User: The target is glucose-inhibited division protein B from an unclassified Veillonella, possibly just one domain of it.

Target sequence: MGLHKVTTLHGRAEDISHDSAHREAYDLVTSRAVARLPVLLEWALPYVKQNGYMVALKGAAYEEEMAEASKALKILKGSIEQVKPVQLPTLDDKRAIIYIKKTGVTPKLYPRKPKDIKTKPLV

Starting minibinder: MTREEAIEKGIRYVKENGEAGEPVLFALAVGKRRVAFIADSDTDDEILRLMFEKALEKVEELEEEEKQ

Advisor: All structures and outcomes here are computer predictions of binding, not measurements.

User: The first trial changes the binder's P to F at position 23, A to Y at 27 and K to Y at 58. What happens?

Advisor: Binding is predicted to diminish, so the starting design remains the current lead. F23 reaches target A33 but loses a backbone hydrogen bond to target A13. Y27 adds packing on target T7 and H22, while Y58 keeps the lysine's partners. The added bulk may not repay the lost bond.

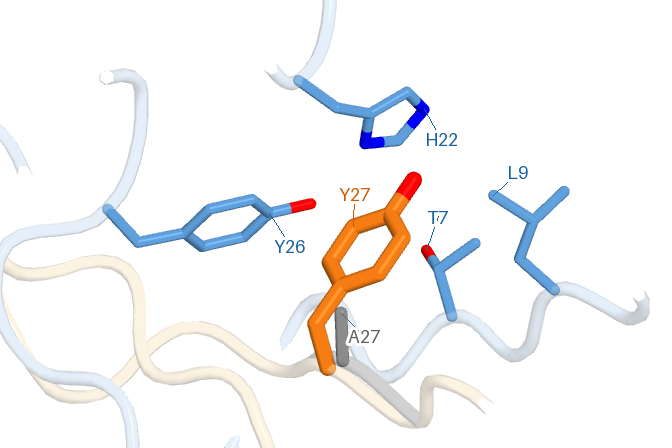
A to Y at 27 near target T7, H22 and Y26, with the old side chain gray, the new one orange and target residues blue. The close-ups each come from a single predicted structure, whose polar contacts are dashed; only those that persist from model to model count as bonds in the text.

User: What about A to L at position 36 and I to F at 38?

Advisor: Predicted binding is essentially unchanged, and neither is kept. On the binder's second strand, L36 gains target L9 and Y47, while F38 trades target V29, A44 and Y47 for L40 and W43. These hydrophobic gains and losses may cancel.

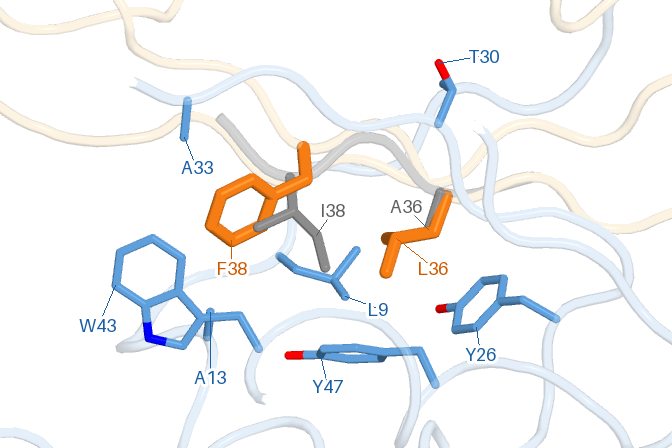
A to L at 36 and I to F at 38 near target L9, W43 and Y47.

User: And R to I at position 34 with A to S at 36?

Advisor: The pair is computed to be unfavorable and is dropped. Isoleucine's side chain cannot make the arginine's hydrogen bonds to target Y26 and the A21 backbone, and polar S36 loses contact with target V29.

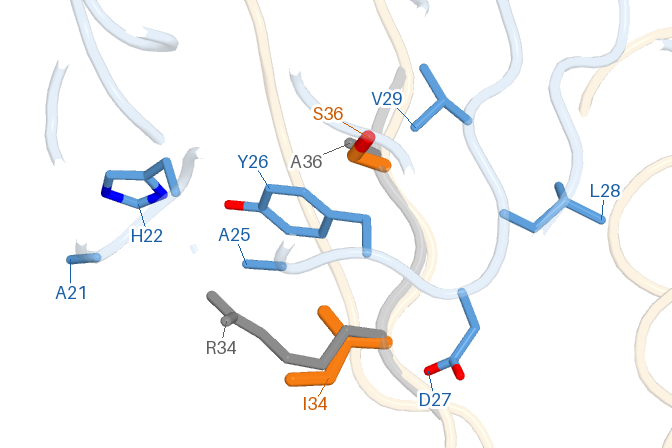
R to I at 34 and A to S at 36 near target A21, Y26 and V29.

User: How do L to Y at position 50 and M to H at 51 fare?

Advisor: They are computed to be neutral, so the current lead stands. In the second helix, Y50 adds target V86 and H51 hydrogen-bonds to the target V55 backbone. Binder I47 loses its packing on target R32 and L57, perhaps offsetting that.

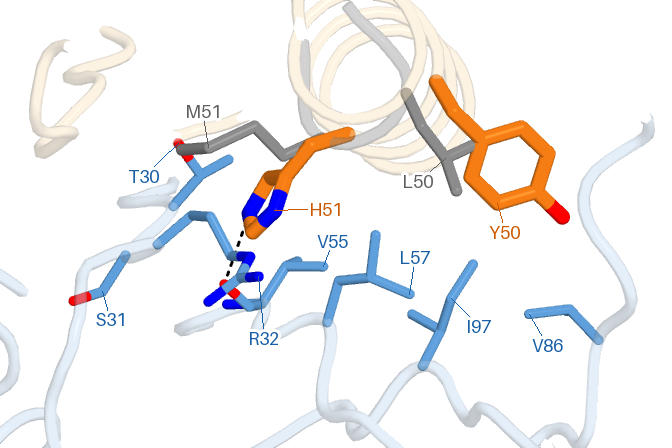
L to Y at 50 and M to H at 51 near target V55, L57 and V86.

User: Next, Y to H at position 13, A to L at 36 and L to I at 62?

Advisor: This is predicted to boost binding greatly and becomes the current lead. L36 extends to target Y47 while keeping Y26 and V29, a hydrophobic patch suited to leucine. H13 stays on target T8 but loses a hydrogen bond to the L9 backbone, and I62 stays on target Y53. L36 also featured in a neutral trial, so it cannot take sole credit.

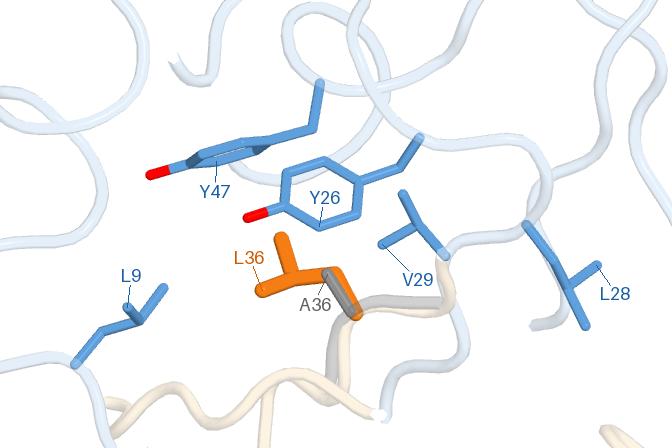
A to L at 36 near target Y26, V29 and Y47.

User: What of E to K at position 46 and I to A at 47?

Advisor: Predicted binding hardly moves, and both are left behind. K46 gives up the glutamate's contacts with target L88 and T90, and A47 comes off target R32. Those contacts seem dispensable, or a new hydrogen bond from binder T43 to the target R32 backbone compensates.

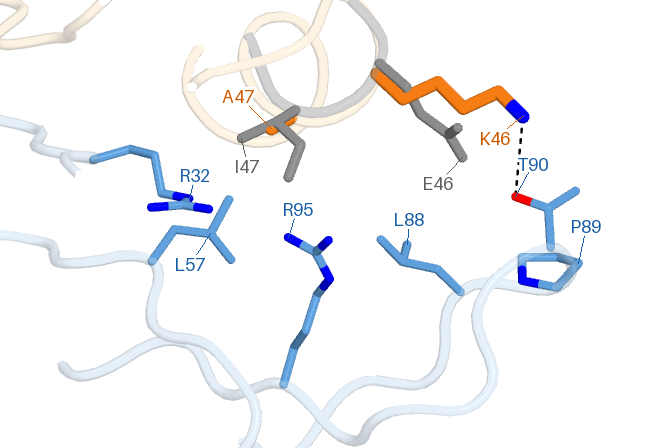
E to K at 46 and I to A at 47 near target R32, L88 and T90.

User: And F to Y at position 26 with A to Y at 39?

Advisor: Together they are predicted to diminish binding and are discarded. Y26 only grazes the target, while Y39 packs against target T30 through R32 and hydrogen-bonds to T30. However, binder D40 loses its backbone bond to target R32, so the large ring may disturb strand pairing.

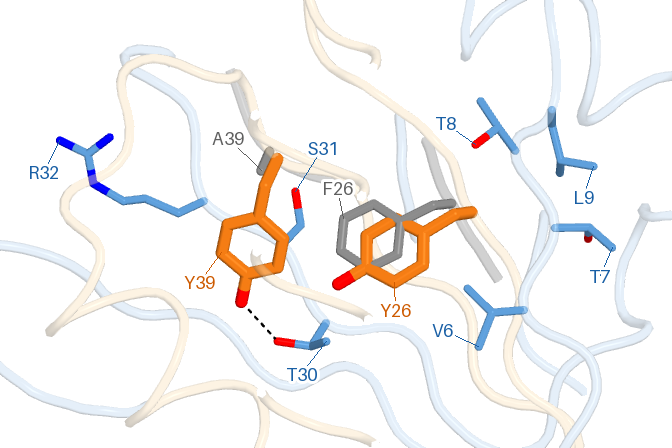
F to Y at 26 and A to Y at 39 near target T8, T30 and R32.

User: How about K to F at position 9 and L to T at 36?

Advisor: That is computed to be strongly unfavorable, leaving the current lead in place. F9, in the first helix, lacks the lysine's hydrogen bond to the target V6 backbone. Smaller, more polar T36 no longer reaches target Y47.

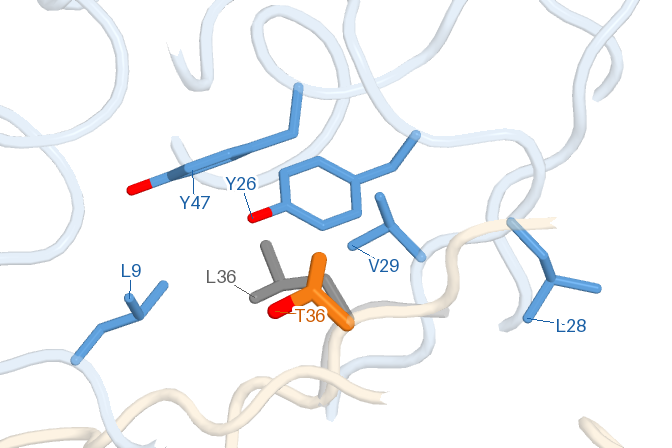
L to T at 36 near target Y26, V29 and Y47.

User: What comes of N to Y at position 17, R to I at 34 and E to L at 46?

Advisor: Predicted binding diminishes sharply, so none is kept. Y17 finds no lasting partner, I34 forfeits hydrogen bonds to target A25 and Y26, and L46 loses the one to target T90. Since K46 was tolerated, position 34 is the likelier cause.

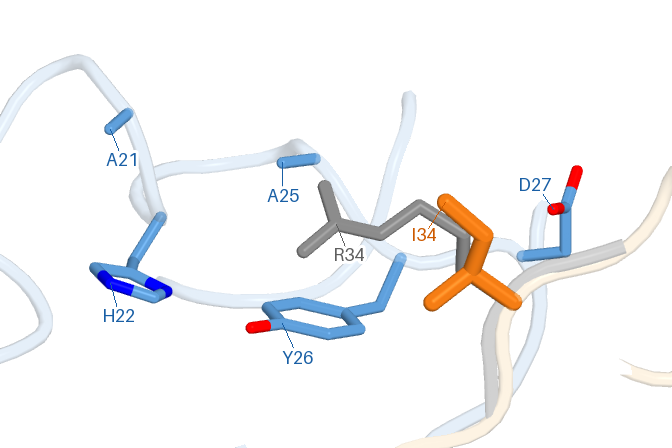
R to I at 34 near target A25, Y26 and D27.

User: And R to K at position 3, V to P at 30 and R to P at 34?

Advisor: The set is computed to be highly unfavorable and is rejected. K3, like the arginine, only brushes target L3. P30 leaves target M1 and L3, and P34 loses hydrogen bonds to target A25, Y26 and L28. Proline has no backbone NH, so it probably disrupts the pairing of binder and target strands.

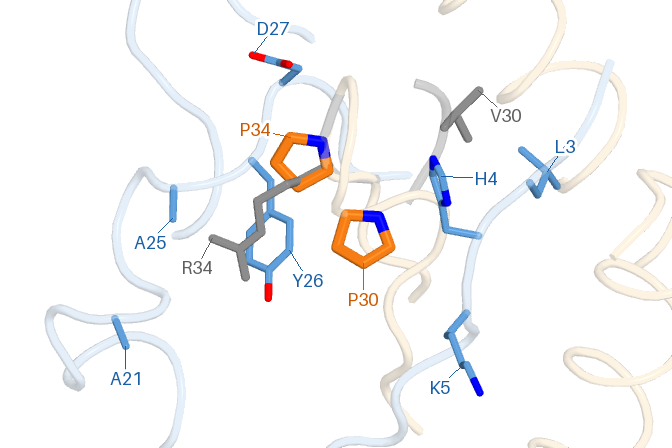
V to P at 30 and R to P at 34 near target L3, Y26 and D27.

User: What about H to Y at position 13, A to P at 27 and L to I at 36?

Advisor: These are predicted to diminish binding greatly, and the current lead holds. Y13 shifts from target T8 to K5, and I36 keeps the leucine's partners. P27, in the first strand, loses the backbone bond to target T7, a plausible source of the damage.

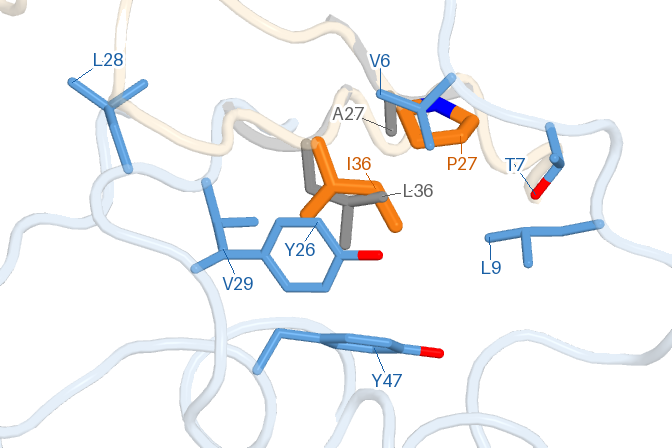
A to P at 27 and L to I at 36 near target T7, V29 and Y47.

User: How do L to A at position 25 and K to L at 32 do?

Advisor: The computed effect is neutral, and neither carries forward. A25 sheds packing on target A13 and Y47 but keeps its backbone bond to target L9, suggesting that a large side chain is optional here. Binder position 32 just skims target D27 either way.

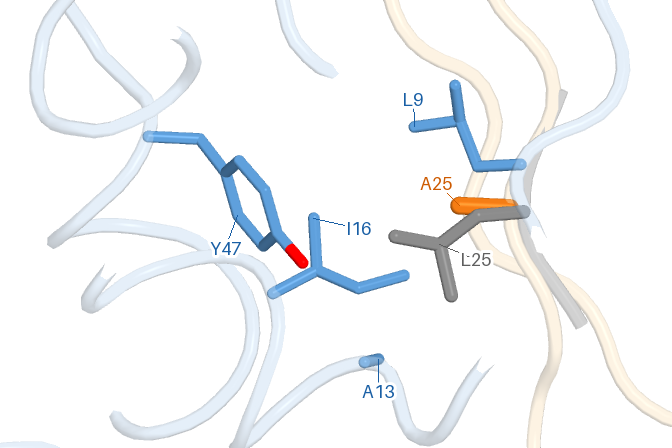
L to A at 25 near target L9, A13 and Y47.

User: And R to N at position 34, L to M at 36 and K to Y at 54?

Advisor: A steep drop in binding is predicted, so they are set aside. M36 keeps the same partners, and Y54 adds target K84 and V86. N34 retains the backbone bonds but seems too short to hydrogen-bond with target A25 and Y26.

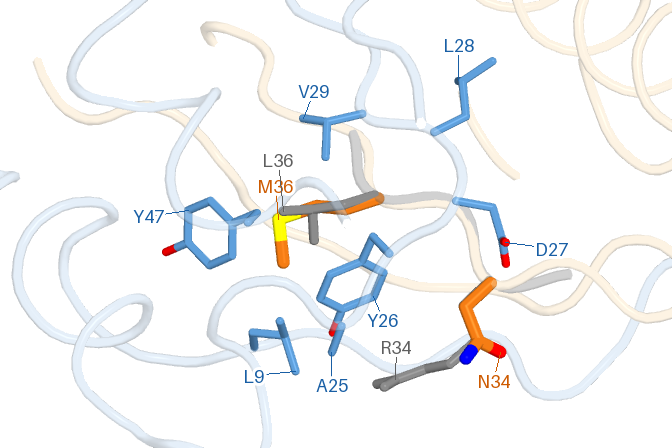
R to N at 34 and L to M at 36 near target A25, Y26 and Y47.

User: What about A to V at position 39 and A to S at 55?

Advisor: The pair is computed to be favorable and becomes the current lead. V39, like the alanine, hardly meets target R32. S55, in the second helix, replaces packing on target T30 with a hydrogen bond. Pairing two small hydroxyl side chains may help, though neither substitution is tested alone.

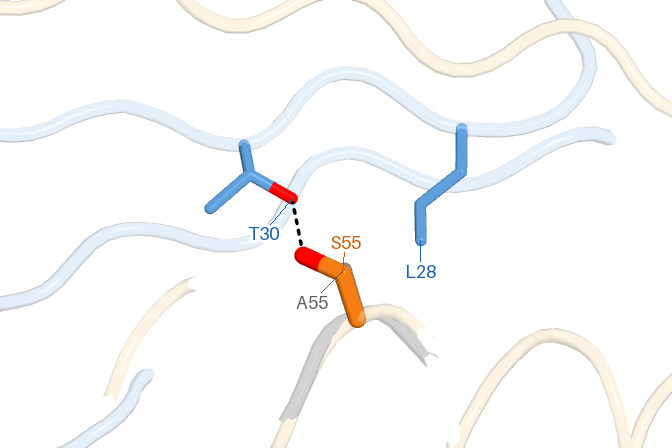
A to S at 55 near target L28 and T30.

User: Next, L to H at position 25, F to I at 26 and A to V at 27?

Advisor: Predicted binding diminishes greatly, and all are dropped. H25 loses target Y47 but hydrogen-bonds to the A13 backbone, I26 makes only glancing contact, and V27 adds packing on target L9 and Y26. Binder M1 loses its backbone bond to target L3, so the bulkier valine may be displacing the first strand.

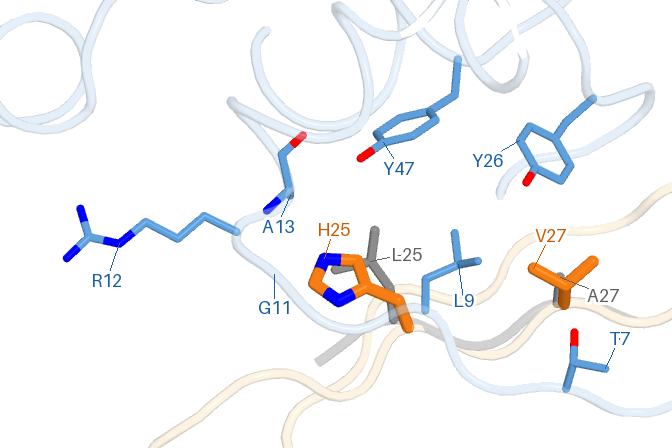
L to H at 25 and A to V at 27 near target L9, A13 and Y26.

User: And R to E at position 34 with E to G at 46?

Advisor: This is computed to be unfavorable and is not kept. E34 loses the hydrogen bond to target Y26 and brings a negative charge near target D27, which may repel it. G46 lets go of target T90.

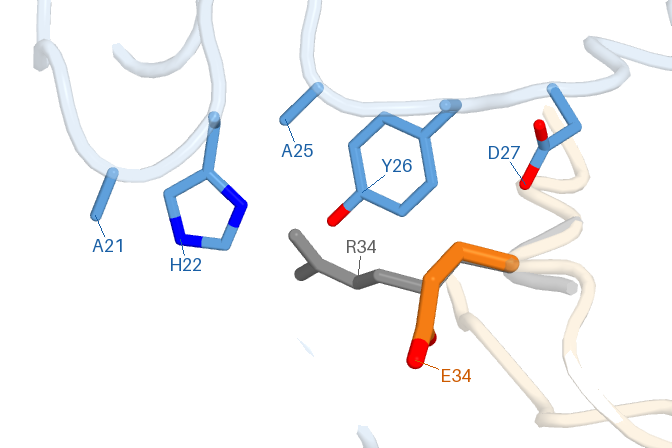
R to E at 34 near target Y26 and D27.

User: How about L to P at position 25 and A to V at 27?

Advisor: They are predicted to diminish binding severely, so the current lead stays. P25 keeps the backbone bond to target L9 but loses target A13 and Y47, as the tolerated alanine did. That points to proline's rigidity, or to V27 crowding target L9 and Y26.

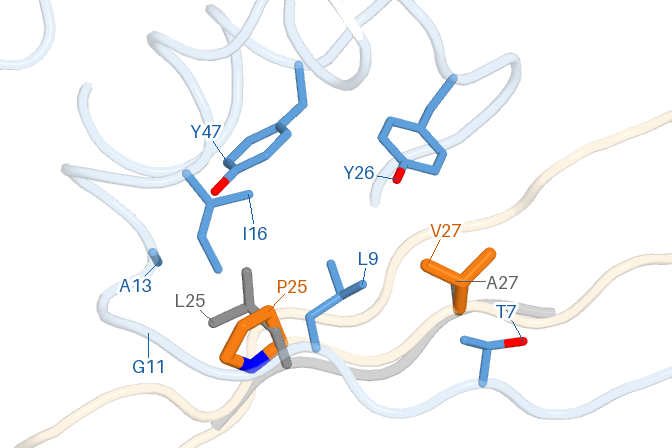
L to P at 25 and A to V at 27 near target L9, A13 and Y26.

User: What happens with G to F at position 10 and K to V at 54?

Advisor: A boost in binding is predicted, making this the current lead. Position 10, in the first helix, has no stable target contact before or after, and V54 packs on target I97 as the lysine did. These contacts do not explain the gain, though valine suits a hydrophobic partner and replacing glycine may steady the helix.

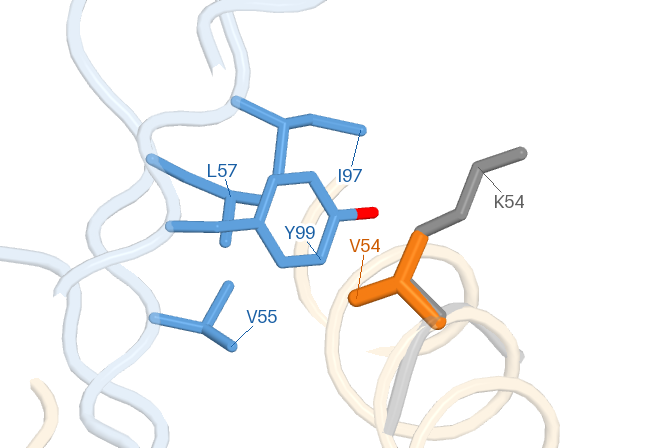
K to V at 54 near target L57, I97 and Y99.

User: Which design is best overall, and what does this target want?

Advisor: The current lead, carrying F10, H13, L36, V39, V54, S55 and I62, has a confidently modelled interface and is predicted to bind far better than the start.

Final sequence: MTREEAIEKFIRHVKENGEAGEPVLFALAVGKRRVLFIVDSDTDDEILRLMFEVSLEKVEEIEEEEKQ

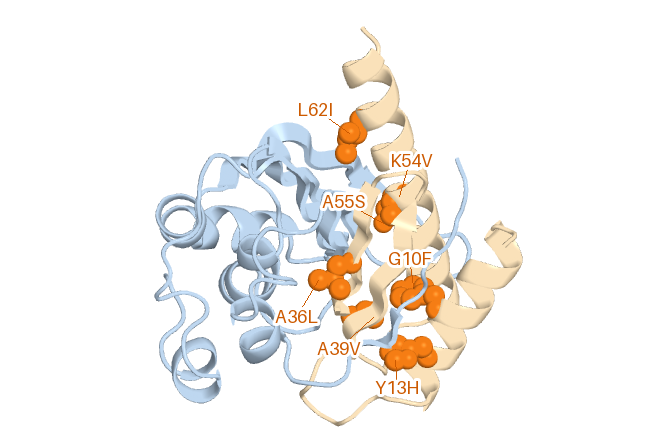
The final complex, with the target pale blue, the binder pale orange and side chains that differ from the start as orange spheres.

The predictions favor intact backbone pairing, with binder positions 27, 29 and 31 against target T7, H4 and G2, and positions 34, 36, 38 and 40 along target D27 to R32. They favor small alanine at binder 27, arginine at 34 to hydrogen-bond with target Y26, and leucine at 36 with isoleucine at 38 against target V29 and Y47. In the second helix, they favor valine at 54 on target I97 and serine at 55 beside target T30, while positions 46 and 47 appear forgiving.

They disfavor proline in or beside the strands at 25, 27, 30 and 34, larger residues at 27, tyrosine at 39, polar residues at 36 and every tested replacement of R34. Because substitutions always came in groups, each of these preferences is an inference.